A small binder for glycine cleavage system H protein

A tyrosine lies along a strand of the target, glycine cleavage system H protein, with acidic side chains scattered across the surrounding surface. An 84-residue helical minibinder is modelled against this patch. Every structure and binding change here comes from computation, and none from measurement.

Target sequence: MTKVEDYDMPEELYYHQEHMWAKVEGDKVKVGLSDFSQKLAGEISYIEMPEEGGQVNQDKVVGRYETGKWLGKIYAPVSGEVISINEDAEDDPTLINKDPYGEGWIFEMKMSDSAELANLMKGEKAVEWLKGEIAKHAKEKK

Starting binder: DAELIFRIARETLEEMLKRRPEFDEEMKRELLRQFLALAREMVREYVEKHGGDESDEKFARRAVRRYGFKFLMAQVDAHAAAQQ

Here is the predicted structure of the unmutated complex.
């Protein structure tokens, strides 16, 4: 598990600018909140997942989650059709906090345009981006 | 069991509404009444789709949490649209 400062960041994943991760396996994409995002949000009490069979578009809000701190948004990292949701995480959203890259996945989708992956970040680009995000947030932290 | 379902629905939505400053107390009471009126049917529909027993507290909580948060988010969206 690759780490960027105090945050886990697996190298094999793509990362969306709103701190969603995307695990690409062929034309299927599994999506969740990054370790950075869930740590900032705090313990998740409620989650609204996208509709199975529904169409989602890159960068659009497809669901929401609530913590003691705020109402967070779930974004689609690429366009396509939602094929399943993680019902275990719907029942116990703290799975997202405990295991954000494993049992804490949120939904799986079939992507309609793999060219959109070019708009996401991976590898060293993602690491450098997250370092910048951590620094920005540290200035706002109190 | 209807009594179980209504108790879970009231507790759950009241907790969710605590963090919604956009709704005054009169609106919160109205939203609660609306949700409670729907709660029994929502649990029944959930059980029909996913299996289980509506008298089982875990199944009732699962259904209420899922449909309650979706209900509340729809009301948040409607309220935001009305403020434009």
């Amino acid at each position: 598990m690759t780490k960027v400062e105090d945050y886990d960041m697996p190298e094999e994943l793509y990362y969306h600018q709103e701190h969603m991760w995307a695990k690409v396996e062929g034309d299927k994409v599994k999506v969740g909140l990054s370790d950075f995002s869930q740590k900032l949000a705090g313990e998740i009490s409620y989650i609204e997942m996208p509709e199975e069979g529904g169409q989602v578009n890159q960068d659009k809000v497809v669901g929401r989650y609530e913590t003691g701190k705020w109402l967070g948004k779930i974004y689609a990292p690429v366009s396509g059709e939602v094929i399943s949701i993680n019902e275990d995480a719907e029942d116990d959203p703290t799975l997202i906090n405990k295991d954000p890259y494993g049992e804490g996945w949120i939904f799986e989708m079939k992507m309609s345009d793999s060219a959109e992956l070019a708009n996401l970040m991976k590898g060293e680009k993602a690491v450098e981006w997250l370092k910048g995000e951590i620094a920005k947030h540290a200035k706002e932290k109190k | 069991d209807a009594e179980l379902i209504f108790r879970i629905a009231r507790e759950t939505l009241e907790e969710m509404l605590k963090r919604r400053p956009e709704f005054d107390e009169e609106m919160k009471r109205e939203l609660l009444r609306q949700f409670l009126a729907l709660a029994r049917e929502m649990v029944r529909e959930y059980v029909e789709k996913h299996g289980g027993d509506e008298s089982d507290e875990k199944f009732a909580r699962r259904a209420v949490r899922r449909y309650g948060f979706k209900f509340l988010m729809a009301q948040v969206d409607a309220h935001a649209a009305a403020q434009q």

Each variant makes one or two swaps in the working design, the best binder so far, and replaces it only if predicted to bind better.

Variant 1. What do E15D and R19L do on the first helix? The binder's Glu15 grazes the target's Tyr46, while its Arg19 lies against the target's Glu66 and forms a salt bridge with it. Result: The pair is predicted to boost binding, and both swaps stay. Asp15 hydrogen-bonds to Tyr46, and Leu19 rests on the target's Glu66 and Gly68. These contacts may outweigh the lost bridge, though neither swap is tested alone.

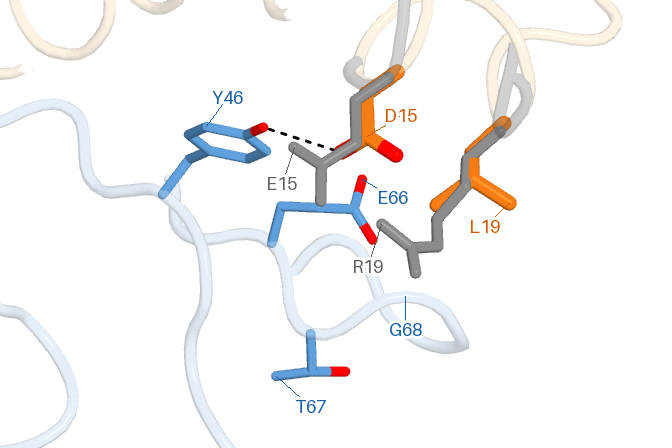
E15D and R19L near the target's Tyr46, Glu66 and Gly68, with old side chains gray, new ones orange and target residues blue. In every panel, a dashed line is a polar contact in that particular model; the discussion ignores those that don't recur across predictions.

Variant 2. How do R66Y and F69W fare on the third helix? The binder's Arg66 pairs with the target's Glu90. Its Phe69 covers two target stretches, Tyr46 to Glu48 and Arg64 to Glu66. Result: Together they are predicted to diminish binding sharply. No reliable bound arrangement emerges. Lost charge, a crowded larger ring or both could be responsible.

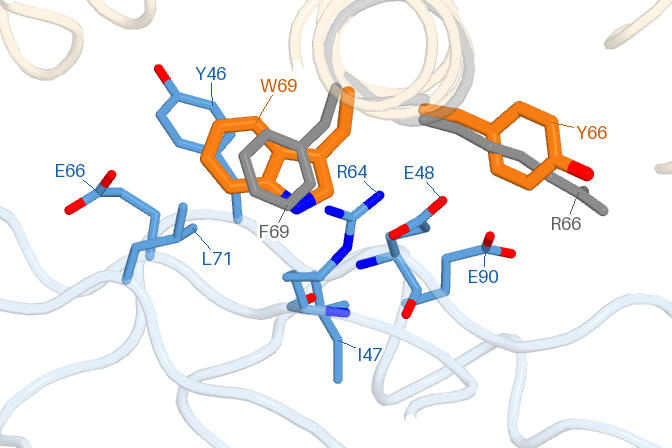
R66Y and F69W overlaid on the earlier pose, near the target's Tyr46, Arg64 and Glu90.

Variant 3. What happens with R66E alone? This reverses the charge of the binder arginine that bridges to the target's Glu90. Result: Predicted binding is greatly diminished, and the binder cannot be placed with confidence. A glutamate here would probably repel the target's Glu87 and Glu90.

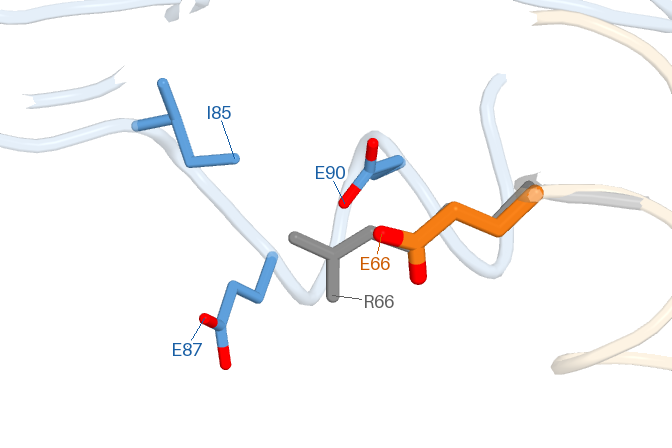
R66E overlaid on the earlier pose, beside the target's Ile85, Glu87 and Glu90.

Variant 4. How does H50K play on the second helix? The binder's His50 hydrogen-bonds to the target's Glu87. Result: This swap is predicted to boost binding and joins the working design. Lys50 makes a salt bridge with Glu87. Lysine is reliably positive where histidine is mostly neutral, which likely suits the acidic partner.

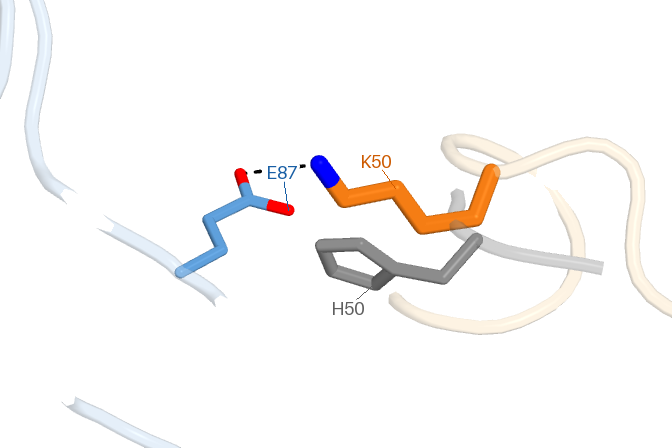
H50K beside the target's Glu87.

Variant 5. What comes of R20Q with R62F? The binder's Arg20, in a loop, bridges to the target's Glu66. Its Arg62, on the third helix, touches and bridges to the target's Asp91. Result: The combination is expected to diminish binding severely, leaving no trustworthy pose. Removing two positive charges opposite acids is a plausible cause, but their shares are unknown.

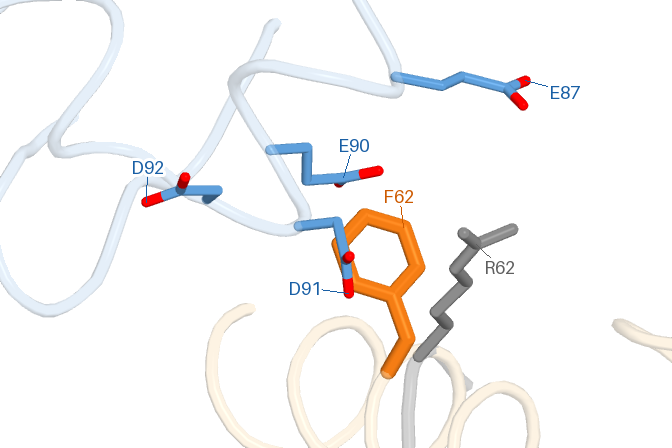
R62F overlaid on the earlier pose, near the target's Glu87, Glu90 and Asp91.

Variant 6. And R62H by itself? Again the swap replaces the binder arginine paired with the target's Asp91. Result: Modelled binding gets a boost, so His62 is carried forward. It lies against the target's Glu87 and Asp91 and hydrogen-bonds to Glu90. The salt bridge is apparently dispensable when a compact polar ring can reach all three acids.

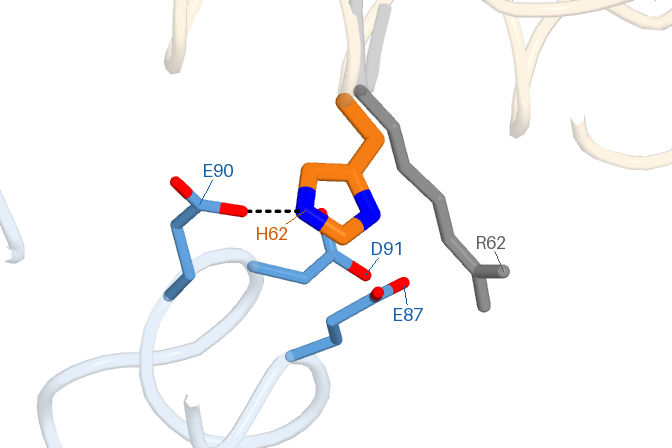
R62H among the target's Glu87, Glu90 and Asp91.

Variant 7. What follows from F69A and M73R? The binder's Phe69 spans the target's strands, and its Met73 sits on the target's Glu48, Arg64 and Leu71. Result: A steep drop in binding is predicted, with no dependable complex. Alanine gives up the broad ring, while arginine may be repelled by Arg64. Either could explain it.

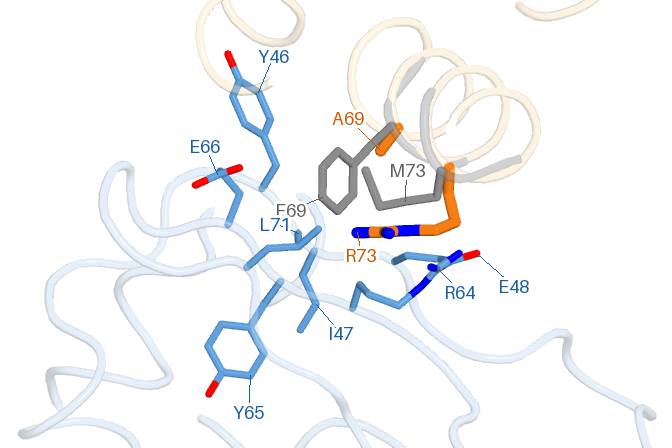
F69A and M73R overlaid on the earlier pose, near the target's Tyr46, Glu48, Arg64 and Leu71.

Variant 8. Does K58L make a difference? The binder's Lys58, on the third helix, has no lasting contact with the target. Result: The swap is predicted to diminish binding greatly. Leu58 makes no contact either, but the binder's His62 loses its packing on the target's Glu87 and its hydrogen bond to Glu90. The binder's Arg65 also loses a hydrogen bond to the backbone of the target's Asp91. The effect seems indirect, perhaps a shift of the helix.

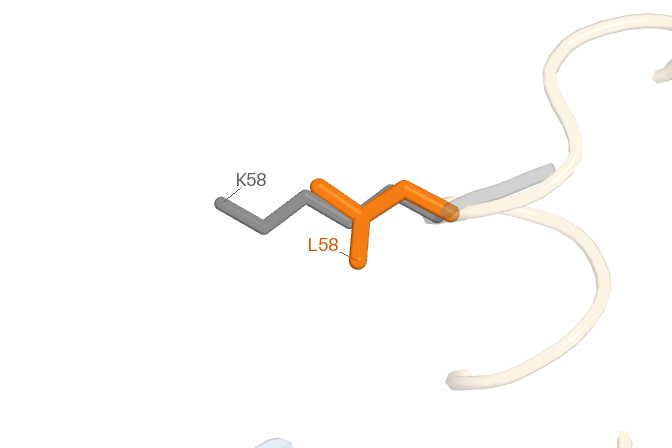
K58L, with the old binder overlaid on the new pose and no target residue close enough to draw.

Variant 9. What about F6E? The binder's Phe6, on the first helix, makes no steady contact with the target. Result: Predicted binding is essentially unchanged, and Phe6 stays. Glu6 is equally out of reach, which probably explains the indifference.

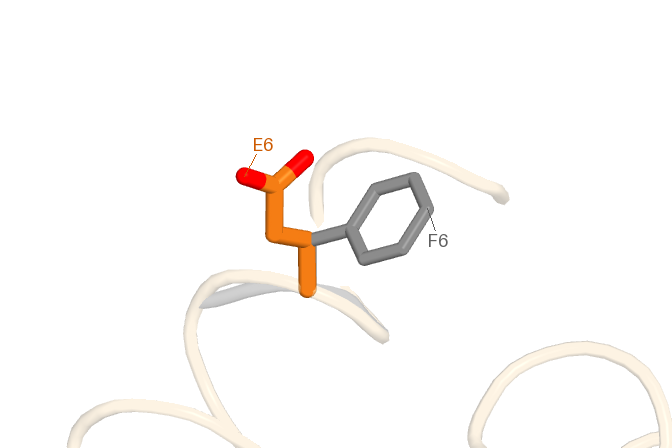
F6E, with no target residue close enough to draw.

Variant 10. Where does R65H lead? The binder's Arg65 rests on the target's Tyr46 and hydrogen-bonds to the backbone at the target's Ser45 and Asp91. Result: Histidine is predicted to diminish binding. It still touches Tyr46 but loses both hydrogen bonds, presumably because it is too short to span those sites.

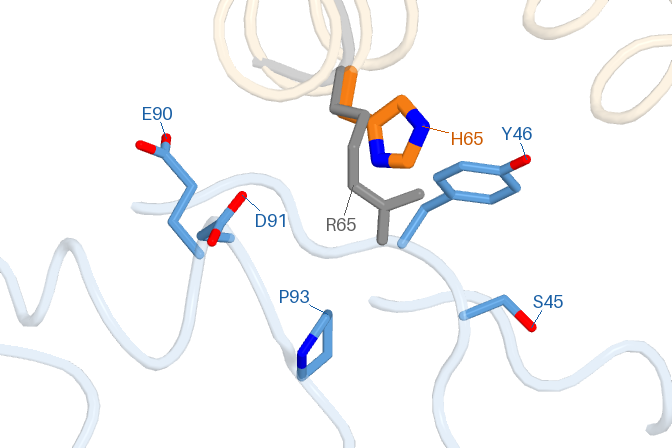
R65H near the target's Ser45, Tyr46 and Asp91.

Variant 11. What do M42L and Y46F change on the second helix? The binder's Met42 has no steady target contact, and the binder's own Tyr46 just brushes the target's Glu87. Result: A boost in binding is predicted, and both swaps are kept. Neither Leu42 nor Phe46 holds a contact with the target, so the interface does not explain the gain. Better packing within the binder is one possibility.

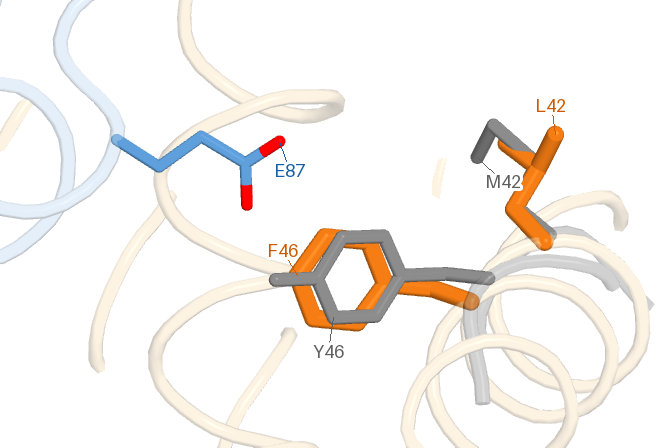
M42L and Y46F, with the target's Glu87.

Variant 12. How do D15L and K50Y fare? The binder's Asp15 hydrogen-bonds to the target's Tyr46, and its Lys50 bridges to the target's Glu87. Result: The two are expected to diminish binding substantially. Leu15 only skims Tyr46, and Tyr50 has no stable partner. The binder's His62 also stops packing on the target's Glu90, and its Arg65 releases the Asp91 backbone. Losing two polar anchors together may loosen their neighbours.

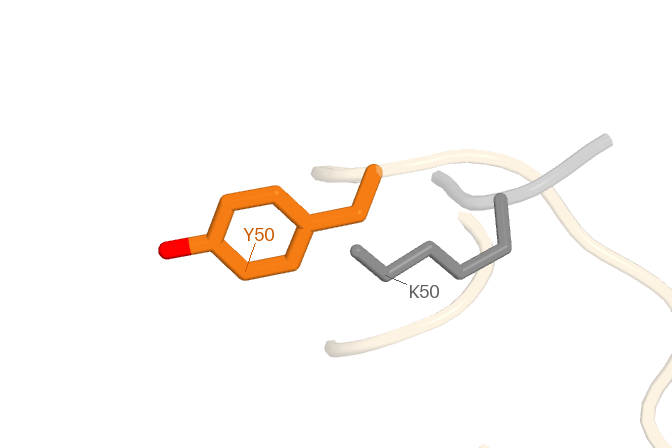
K50Y, with the old binder overlaid on the new pose and no target residue close enough to draw.

Variant 13. What happens with K50P and R66H? The binder's Lys50 bridges to the target's Glu87, and its Arg66 now bridges to both Glu87 and Glu90. Result: Computed binding is heavily diminished, with no convincing pose. The acidic patch loses two positive partners, and proline may also distort the helix.

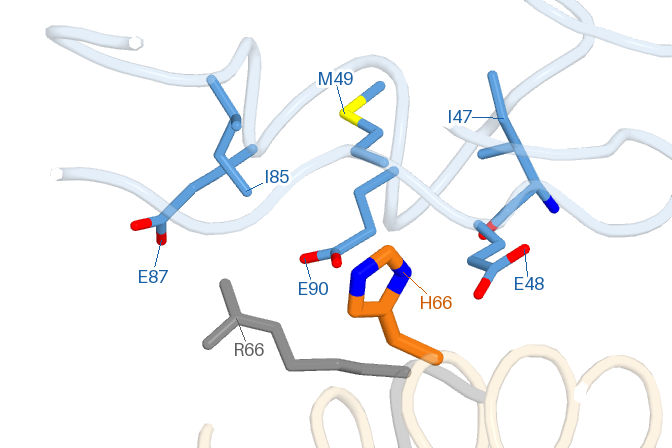
R66H overlaid on the earlier pose, near the target's Glu87 and Glu90.

Variant 14. What does K70E do? The binder's Lys70 bridges to the target's Glu51 and hydrogen-bonds to the backbone of the target's Met49. Result: This single swap is predicted to diminish binding sharply, and the binder's placement becomes uncertain. Glutamate cannot donate that hydrogen bond and would likely repel the target's Glu48 and Glu51.

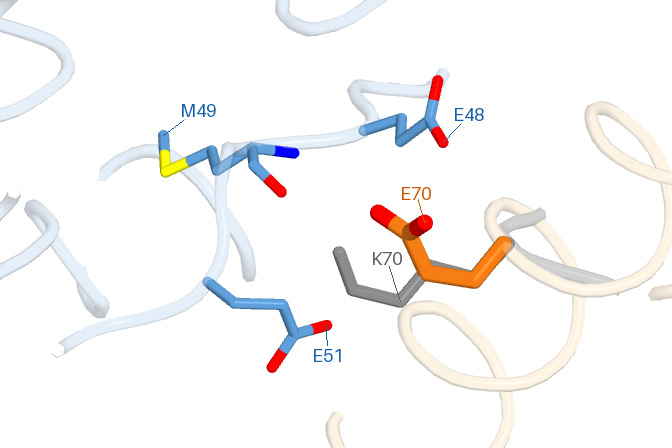
K70E overlaid on the earlier pose, beside the target's Glu48, Met49 and Glu51.

Variant 15. How does F69H compare? The binder's Phe69 lies across the target's Tyr46, Ile47, Glu48, Arg64, Tyr65 and Glu66. Result: A large loss of binding is predicted, and no reliable pose is found. The smaller, more polar ring probably covers this surface poorly. With the tryptophan and alanine variants, this suggests a need for phenylalanine's size and nonpolar face, though only histidine is tested alone.

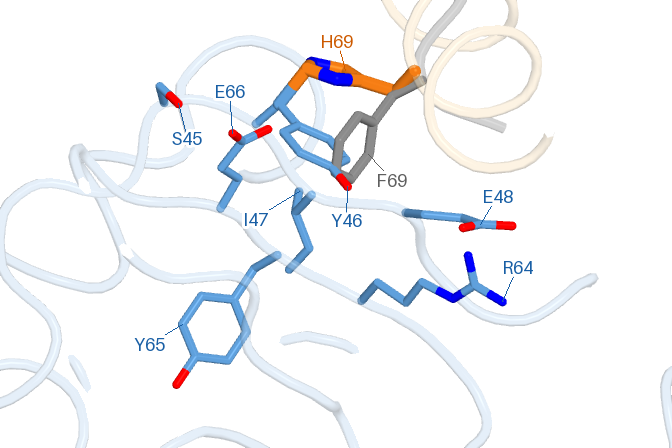
F69H near the target's Tyr46, Ile47, Glu48, Arg64, Tyr65 and Glu66.

Variant 16. What comes of T12V with R20Q? The binder's Thr12 touches the target's Tyr46, and its Arg20 pairs with the target's Glu66. Result: The pair is predicted to diminish binding severely, without a credible complex. Glutamine forfeits the charge and valine the hydroxyl, and their effects cannot be separated.

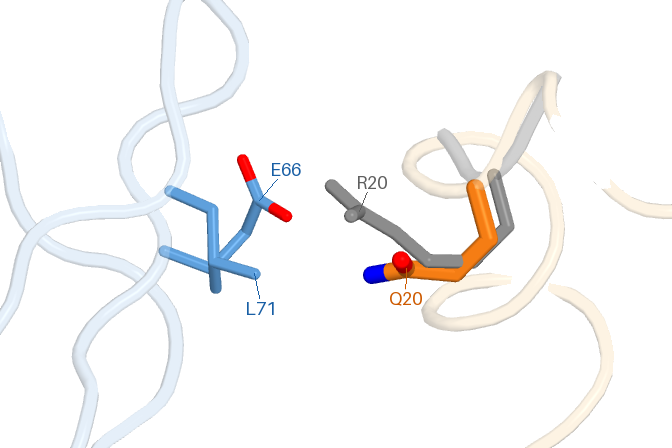
R20Q overlaid on the earlier pose, near the target's Glu66 and Leu71.

Variant 17. What about R20A with L42F? The binder's Arg20 supplies the bridge to the target's Glu66, while its Leu42 has no steady target contact. Result: Here too, modelled binding is greatly diminished and the pose is uncertain. Every variant that removes Arg20 fares this way, which points to its salt bridge, but each carries a second swap.

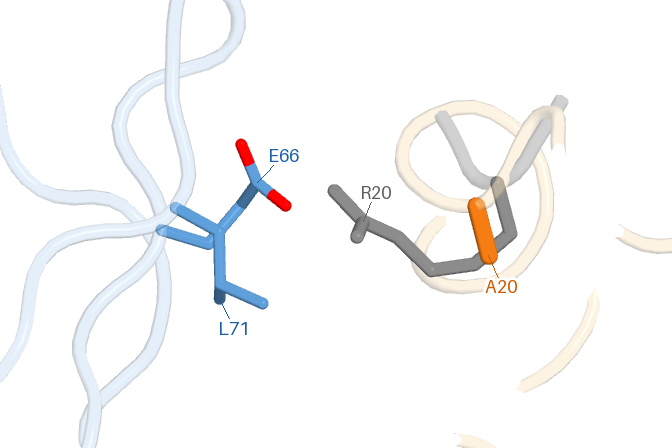
R20A overlaid on the earlier pose, near the target's Glu66 and Leu71.

The best design overall is variant 11, carrying E15D, R19L, M42L, Y46F, H50K and R62H. It is predicted to bind far better than the starting binder, with a confidently modelled interface.

Final binder: DAELIFRIARETLEDMLKLRPEFDEEMKRELLRQFLALARELVREFVEKKGGDESDEKFARHAVRRYGFKFLMAQVDAHAAAQQ

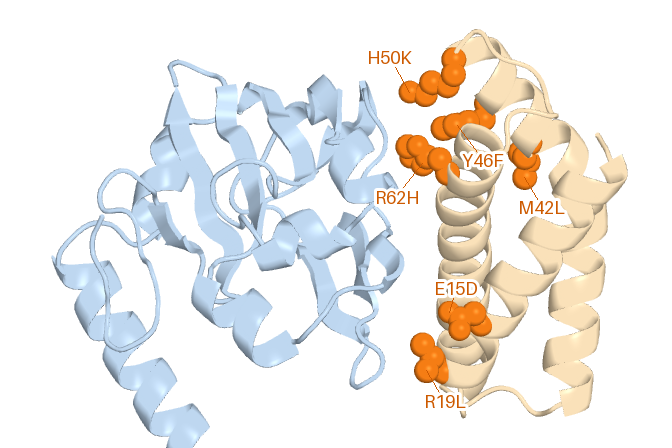
The final complex, with the target pale blue, the binder pale orange and side chains that differ from the start as orange spheres.

So what does this target want? The predictions favor a nonpolar centre ringed by positive and polar side chains. The binder's Phe69 covers the target's strands, with Met73 alongside. Its Thr12, Met16 and Arg65 gather on the target's Tyr46, and its Asp15 adds a hydrogen bond there. Arginine's reach at binder position 65 also links two target backbone sites.

Around that centre, the predictions favor the binder's Lys50 and Arg66 facing the target's Glu87 and Glu90, a compact histidine at 62, and Lys70 facing Glu51. The binder's Arg20 probably matters opposite the target's Glu66, with leucine accommodated at 19. The binder's Asp77 pairs with the target's Arg64, though it is never varied.

Avoid acids at binder positions 66 and 70, histidine at 65 or 69, and swaps that strip several salt bridges at once. Treat positions outside the interface with care too: leucine at binder position 58 is predicted to be very costly without touching the target.